The target is a DUF4258 domain-containing protein from a Chloroflexota bacterium.

Target sequence: MELDYSDHALFRMRRRLISAESVEAVVDAPGLRVPDRNDPTIERFFGRYSLDDDRVLRVAVNTTASPWRIVTVFFDHRMRGRL

Starting nanobody, numbered sequentially along the chain: QVQLVESGGGSVQAGGSLRLSCAASGSISSLLDVGWFRQAPGKEREGVAALVPGDGNTYYADSVKGRFTVSLDNAKNTVYLQMNSLKPEDTALYYCAAVQPRSGGPGRRLLTTYWGQGTQVTVSA

A model of the two together, with the target as the first chain:
Amino acid sequence: MELDYSDHALFRMRRRLISAESVEAVVDAPGLRVPDRNDPTIERFFGRYSLDDDRVLRVAVNTTASPWRIVTVFFDHRMRGRL
Amino acid sequence: QVQLVESGGGSVQAGGSLRLSCAASGSISSLLDVGWFRQAPGKEREGVAALVPGDGNTYYADSVKGRFTVSLDNAKNTVYLQMNSLKPEDTALYYCAAVQPRSGGPGRRLLTTYWGQGTQVTVSA
Repeated sequence: MELDYSDHALFRMRRRLISAESVEAVVDAPGLRVPDRNDPTIERFFGRYSLDDDRVLRVAVNTTASPWRIVTVFFDHRMRGRL
Repeated sequence: QVQLVESGGGSVQAGGSLRLSCAASGSISSLLDVGWFRQAPGKEREGVAALVPGDGNTYYADSVKGRFTVSLDNAKNTVYLQMNSLKPEDTALYYCAAVQPRSGGPGRRLLTTYWGQGTQVTVSA
């Protein structure tokens, strides 16, 4: 899939060494996908970072843009072990 | 398209050092990121270190910070990973990765990631 990456998302990915492949995997097959409470253009995608890791990657995506725009990415520690 | 070839892997005892090299086809200066990932047996690939060629900023996994150093030689179009104070848990197949930006239209940025073949690092107790 083709995804547009914001500067903020790239900065976050660099700091945590998160690959674009990991972001695409979560966006393509999320464990949980919910609308953002404050921004109607944003959906939150959650997925396990890897099979041997209980960390959960949270990806904020503008799904009204074409291609979809990755707004931010980070590990959501509150979701750890829940997906 | 970018081709990456790793070298420098091998076997060392705990406490030892190794230097990995990643030779790139084409200019590294046009890449957003170059760096290193590793995959231990039975585990998924994890990020180790990265360098942004445009500004020279570097990033490290917590588990290697202070022990590993990523660097770039623009003249040789080569990225290095200096690994010091090696531990048995550093044993893995180490991959070089490069992220190439592409225009997706006005104000849009798509990414392509290129991977090398990997070079094995084995650290014995």

Every structure and binding effect here comes from a prediction model, and none from a laboratory test.

## Round 1: positions 102 and 111

In the binder's CDR3, Arg102 forms a salt bridge with target Glu2, and Leu111 rests against target Tyr5. Glycine in place of Arg102 and methionine in place of Leu111: good idea or bad idea for binding?

Bad idea; predicted binding drops sharply, and the starting design remains the incumbent. The model cannot place this variant reliably. Losing the charge pair or reshaping the hydrophobic contact could each be responsible.

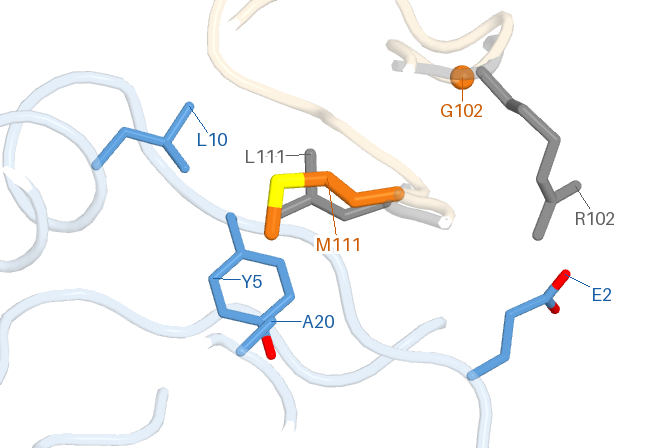
Glycine for Arg102 and methionine for Leu111 near target Glu2, Tyr5, Leu10 and Ala20, with old side chains gray, new ones orange and target residues blue. In every panel, a dashed line is a polar contact in that particular model; only those that persist from model to model count as bonds in the text.

## Round 2: positions 33 and 52

Binder Asp33 (CDR1) and Val52 (CDR2) both touch target Arg14, the aspartate through a salt bridge. With histidine in place of Asp33 and asparagine in place of Val52, is binding preserved, improved or reduced?

Greatly reduced, the model predicts. No dependable docking emerges, perhaps because both partners of Arg14 change at once.

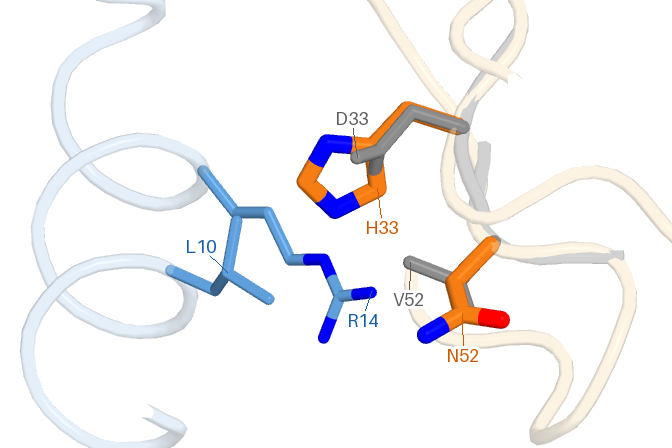
Histidine for Asp33 and asparagine for Val52, overlaid on the earlier pose, with target Leu10 and Arg14.

## Round 3: positions 33 and 50

Binder Asp33 still pairs with target Arg14, while Ala50 in CDR2 only grazes target Leu17. Would glutamine in place of Asp33 and leucine in place of Ala50 hurt the binder's grip?

No, they are predicted to improve it, and this becomes the incumbent. Gln33 hydrogen-bonds to Arg14, as does the backbone of binder Leu32, and Leu50 reaches Arg14 and Leu17. Added hydrophobic contact plausibly helps, though the two mutations cannot be separated here.

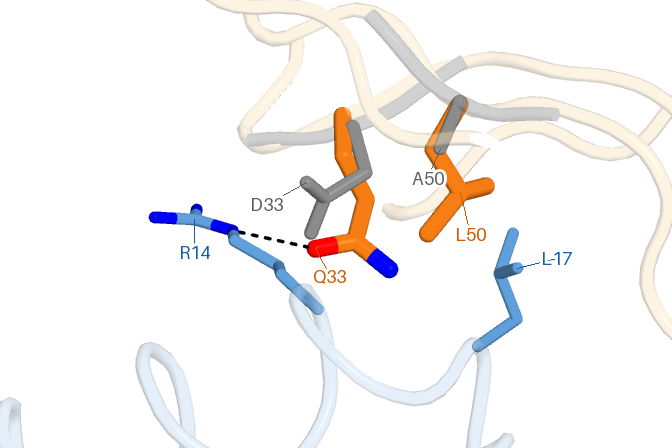
Leucine for Ala50 and glutamine for Asp33, with target Arg14 and Leu17.

## Round 4: positions 32 and 59

Binder Leu32 touches target Leu10 and bonds to Arg14 through its backbone; binder Tyr59, in CDR2, lies against target Arg14 and Arg15. How would you characterise phenylalanine in place of Leu32 together with lysine in place of Tyr59?

Improved binding, by prediction, so both are carried forward. The pose shifts. Phe32 covers target Leu10, Met13 and Arg14, while Lys59 lies along target Leu17, Tyr49 and Leu51, despite the like charge of target Arg55 nearby. Binder Gln33 leaves Arg14 to touch target Ser19 and hydrogen-bond to the backbone of Ile18 and Ala20. The gain may belong to the new arrangement as a whole.

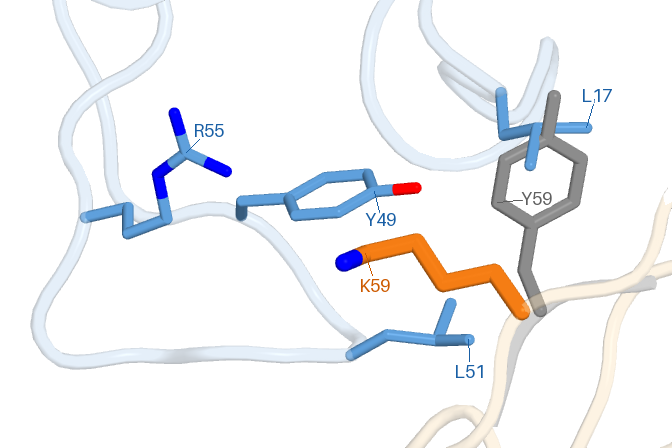
Lysine for Tyr59, with the old binder overlaid on the new pose, beside target Leu17, Tyr49, Leu51 and Arg55.

## Round 5: positions 32 and 111

Binder Phe32 covers target Leu10, Met13 and Arg14, and binder Leu111 meets target Tyr5 and Leu10. With leucine in place of Phe32 and glycine in place of Leu111, does the variant bind more tightly than the incumbent?

No, far less tightly in the prediction, and its position on the target becomes uncertain. Glycine removes a hydrophobic side chain and makes the loop more flexible, a plausible cause, though position 32 changes too.

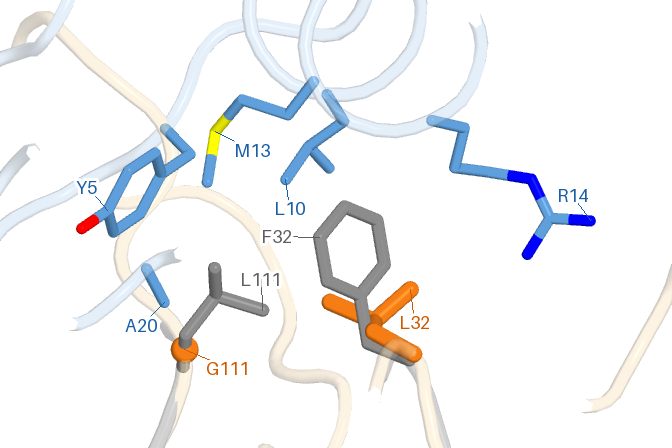
Glycine for Leu111 and leucine for Phe32, overlaid on the earlier pose, with target Tyr5, Leu10, Met13 and Arg14.

## Round 6: positions 108 and 111

Binder Arg108 touches target Asp4 and Pro67 and hydrogen-bonds to the backbone of Ser66; binder Leu111 meets Tyr5 and Leu10. Does leucine in place of Arg108, with glutamate in place of Leu111, hold the target more tightly?

Seemingly not; the modelled grip loosens greatly. Leu108 moves to target Leu10, Glu111 only brushes target Glu24, and binder Arg109 loses its backbone hydrogen bonds to target Asp4 and Tyr5. A carboxylate probably suits the hydrophobic patch poorly, and CDR3 settles differently.

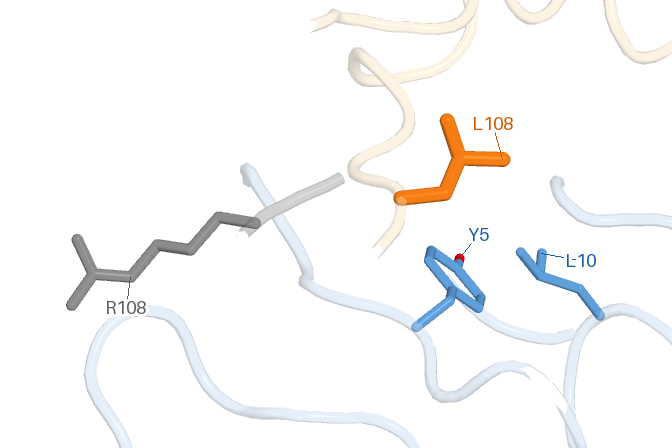
Leucine for Arg108, with the old binder overlaid on the new pose, near target Tyr5 and Leu10.

## Round 7: position 113

Binder Thr113, in CDR3, makes only glancing contact with target Ala20 and Glu24. Isoleucine in place of Thr113: good idea or bad idea?

Good idea; predicted affinity rises, giving a new incumbent. Ile113 sits against Ala20, Glu21 and Glu24 on a target helix. Glutamates have nonpolar stems, and the larger hydrophobic side chain probably covers these and the alanine better.

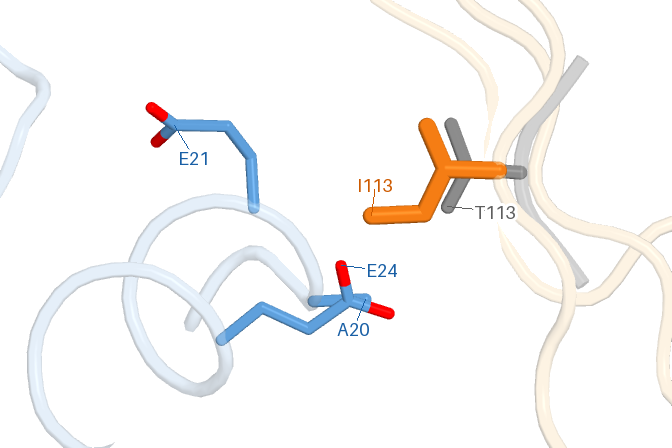
Isoleucine for Thr113, with target Ala20, Glu21 and Glu24.

## Round 8: position 50

Binder Leu50 now rests on target Leu17 and Ser19. Is binding preserved, improved or reduced with glycine in place of Leu50?

Reduced, according to the model. Gly50 keeps no lasting contact, and the backbone hydrogen bond between binder Gly47 and target Ser50 disappears. Binder Asp55 gains a salt bridge to target Arg14, but that apparently cannot replace the leucine's bulk against this loop.

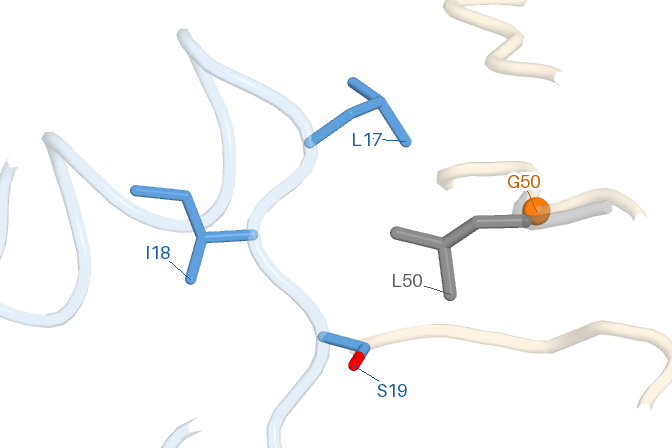
Glycine for Leu50, with target Leu17, Ile18 and Ser19.

## Round 9: position 59

Binder Lys59 lies along target Leu17, Tyr49 and Leu51, close to the positive Arg55. Would methionine in place of Lys59 hurt the grip?

No, predicted binding holds steady, and the incumbent keeps its lysine. Met59 retains Leu17 and Tyr49, shedding both the charge repulsion and the Leu51 contact. A long, flexible side chain seems to serve here, charged or not.

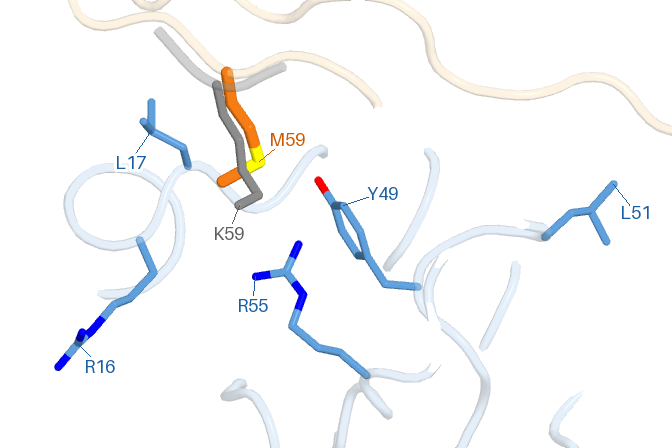
Methionine for Lys59, with target Leu17, Tyr49, Leu51 and Arg55.

## Round 10: positions 33 and 52

Binder Gln33 bonds to the backbone of target Ile18 and Ala20 and touches Ser19; binder Val52 leans on target Arg14. What is the outcome of histidine in place of Gln33 and alanine in place of Val52?

Impaired binding is predicted. His33 touches target Leu17 but makes neither hydrogen bond, and Ala52 hardly reaches Arg14 or Leu17. A stiff ring may be unable to follow glutamine's flexible amide, and the smaller alanine may add to the loss.

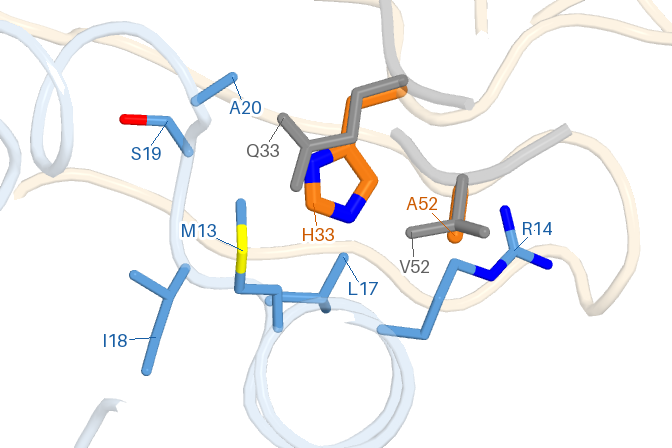
Histidine for Gln33 and alanine for Val52, with target Arg14, Leu17, Ile18, Ser19 and Ala20.

## Round 11: position 32

The ring of binder Phe32 spans target Leu10, Met13 and Arg14. Does valine in place of Phe32 bind more tightly than the incumbent?

No, about as tightly in the prediction, so phenylalanine stays. Val32 has no persistent target contact, while the bridge from binder Asp55 to target Arg14 appears. That may compensate, or the ring may matter less than its contacts suggest.

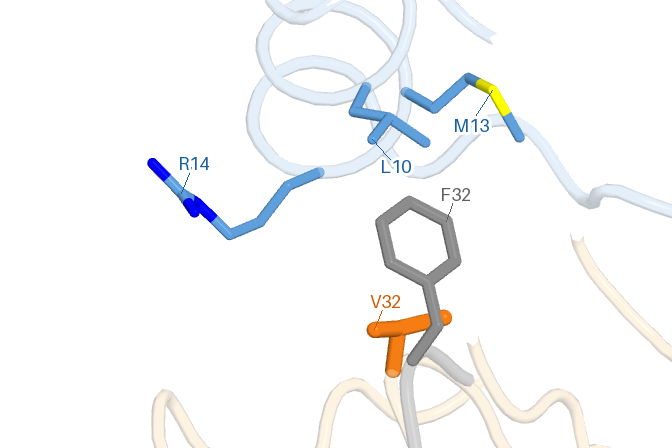
Valine for Phe32, with target Leu10, Met13 and Arg14.

## Round 12: positions 50 and 109

Binder Leu50 contacts target Leu17 and Ser19. Binder Arg109 touches target Leu10 and bonds through its backbone to Asp4 and Tyr5. Does tyrosine in place of both Leu50 and Arg109 hold on more tightly?

Seemingly not; the computed grip loosens. Tyr109 keeps the arginine's contacts. Tyr50 hydrogen-bonds to target Ser19 and Ser50 and touches Leu51, but gives up Leu17. That trade may be the cost, although neither tyrosine is tested alone.

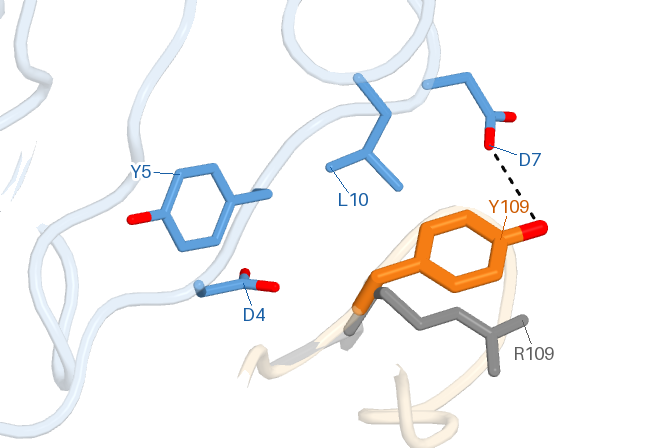
Tyrosine for Arg109, with target Asp4, Tyr5, Asp7 and Leu10.

## Round 13: position 113

Binder Ile113 sits against target Ala20, Glu21 and Glu24. Is tyrosine in place of Ile113 a good idea or a bad one?

A bad one; predicted binding drops. Tyr113 adds hydrogen bonds to Glu24 and the backbone of Ala20, but loses Glu21, and binder Gly47 lets go of target Ser50. Compact hydrophobic fit seems worth more here than extra hydrogen bonds.

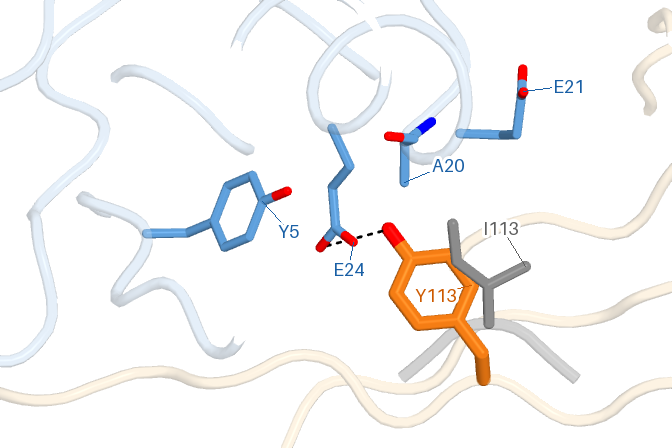
Tyrosine for Ile113, with target Tyr5, Ala20, Glu21 and Glu24.

## Round 14: positions 52 and 57

In the binder's CDR2, Val52 touches target Arg14 and Asn57 touches target Leu17. With glutamate in place of Val52 and tryptophan in place of Asn57, is binding preserved, improved or reduced?

Sharply reduced, the model says. Glu52 forms a salt bridge with Arg14 and Trp57 keeps Leu17, yet binder Phe32 loses target Met13 and Arg14, and binder Gln33 loses its bond to target Ile18. The larger side chains may push CDR1 out of position.

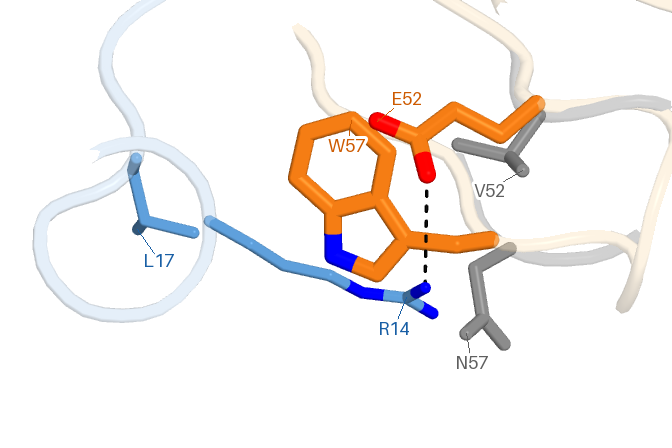
Glutamate for Val52 and tryptophan for Asn57, with the old binder overlaid on the new pose, beside target Arg14 and Leu17.

## Round 15: position 99

Binder Val99, in CDR3, touches target Ala20. Would phenylalanine in place of Val99 hurt the grip?

Yes, it is predicted to weaken binding. Phe99 reaches target Ala20 and Glu21, but binder Ile113 loses Ala20, and the link from binder Gly47 to target Ser50 breaks. The ring probably crowds a space that valine and isoleucine already fill.

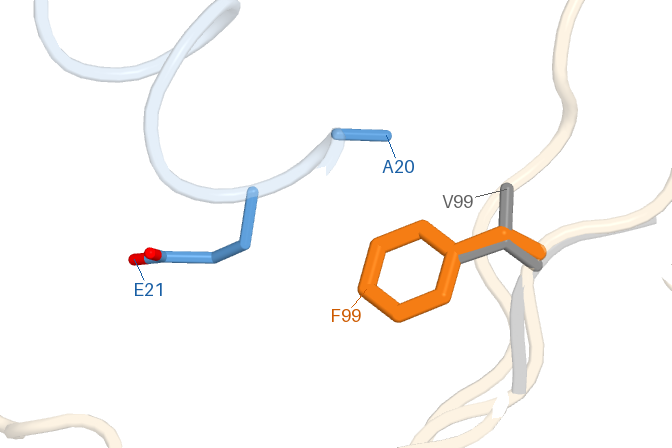
Phenylalanine for Val99, with target Ala20 and Glu21.

## Round 16: positions 32 and 50

Binder Phe32 covers target Leu10, Met13 and Arg14; binder Leu50 covers target Leu17 and Ser19. How would you characterise leucine in place of Phe32 with glutamate in place of Leu50?

Severely impaired binding, by prediction. Leu32 keeps only Arg14, while Glu50 hydrogen-bonds to Ser19 but abandons Leu17. Since position 32 tolerates valine, suspicion falls more on the charge placed beside a hydrophobic residue.

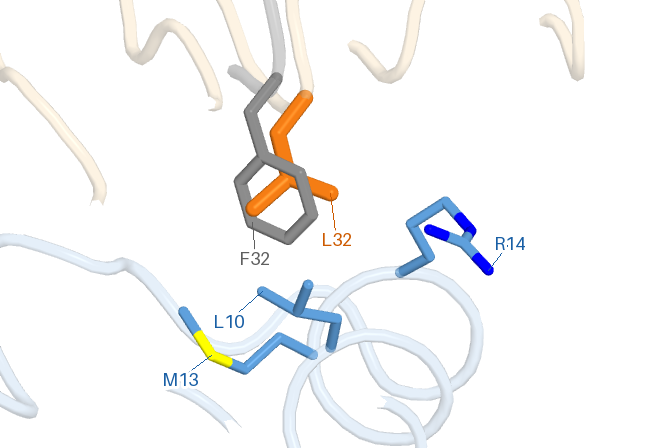
Leucine for Phe32, with target Leu10, Met13 and Arg14.

## Round 17: positions 50 and 111

Binder Leu50 meets target Leu17 and Ser19, and binder Leu111 meets target Tyr5 and Leu10. With isoleucine in place of both Leu50 and Leu111, does the variant bind more tightly than the incumbent?

No, less tightly in the model. Both isoleucines keep the same partners, though binder Lys59 loses target Tyr49. The contacts do little to explain this; branching nearer the backbone may fit less well at either site.

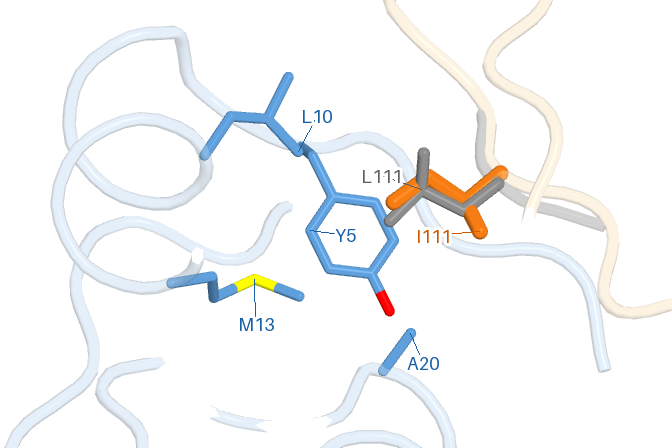
Isoleucine for Leu111, with target Tyr5, Leu10, Met13 and Ala20.

## Round 18: positions 32 and 113

Binder Phe32 lies on target Leu10, Met13 and Arg14, and binder Ile113 on target Ala20, Glu21 and Glu24. Does tyrosine in place of both Phe32 and Ile113 hold on more tightly?

Seemingly not; the predicted grip weakens. Tyr32 keeps the ring's contacts and adds hydrogen bonds to the backbone of Leu10 and Arg14. Tyr113 bonds to Glu24 but again loses Glu21. That mutation is unfavorable alone, so it may account for the decline.

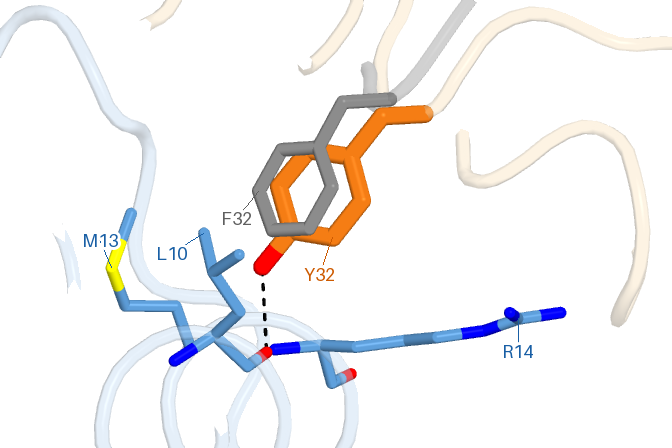
Tyrosine for Phe32, with target Leu10, Met13 and Arg14.

## The design and its interface

The best design is the incumbent from round 7, carrying Phe32, Gln33, Leu50, Lys59 and Ile113. It is predicted to bind far better than the start, with a confidently modelled interface.

Its sequence: QVQLVESGGGSVQAGGSLRLSCAASGSISSLFQVGWFRQAPGKEREGVALLVPGDGNTKYADSVKGRFTVSLDNAKNTVYLQMNSLKPEDTALYYCAAVQPRSGGPGRRLLTIYWGQGTQVTVSA

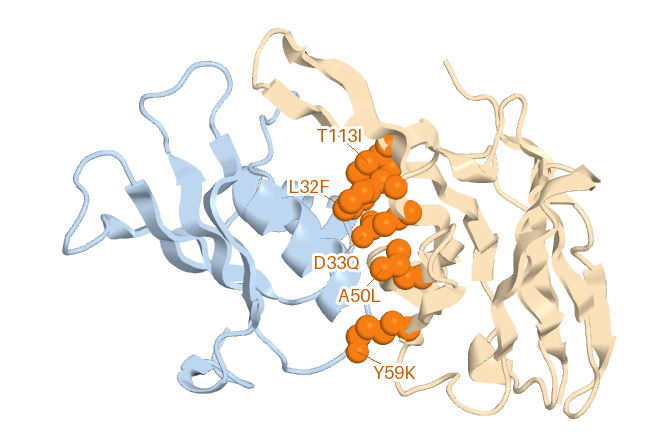
The whole final complex, with the target pale blue, the binder pale orange and side chains that differ from the start as orange spheres.

The predictions favor medium-sized hydrophobic side chains on the binder: leucine at 50 against target Leu17 and Ser19, isoleucine at 113 against target Ala20, Glu21 and Glu24, and valine beside it at 99. Leucine at 111, on target Tyr5 and Leu10, and valine at 52, on target Arg14, also look worth keeping, although they are only ever changed alongside other mutations.

The favored polar contacts largely involve backbone: binder Gln33 with target Ile18 and Ala20, binder Arg109 with target Asp4 and Tyr5, and binder framework Gly47 with target Ser50. Two binder positions allow some freedom, with phenylalanine or valine at 32 and lysine or methionine at 59.

The predictions argue against aromatic rings at binder positions 99 and 113 and glycine at 50. Less certainly, they disfavor glutamate at 50, 52 or 111, glycine at 111 and histidine at 33. On this target, a new hydrogen bond or salt bridge is not expected to pay if it disturbs the hydrophobic fit around it.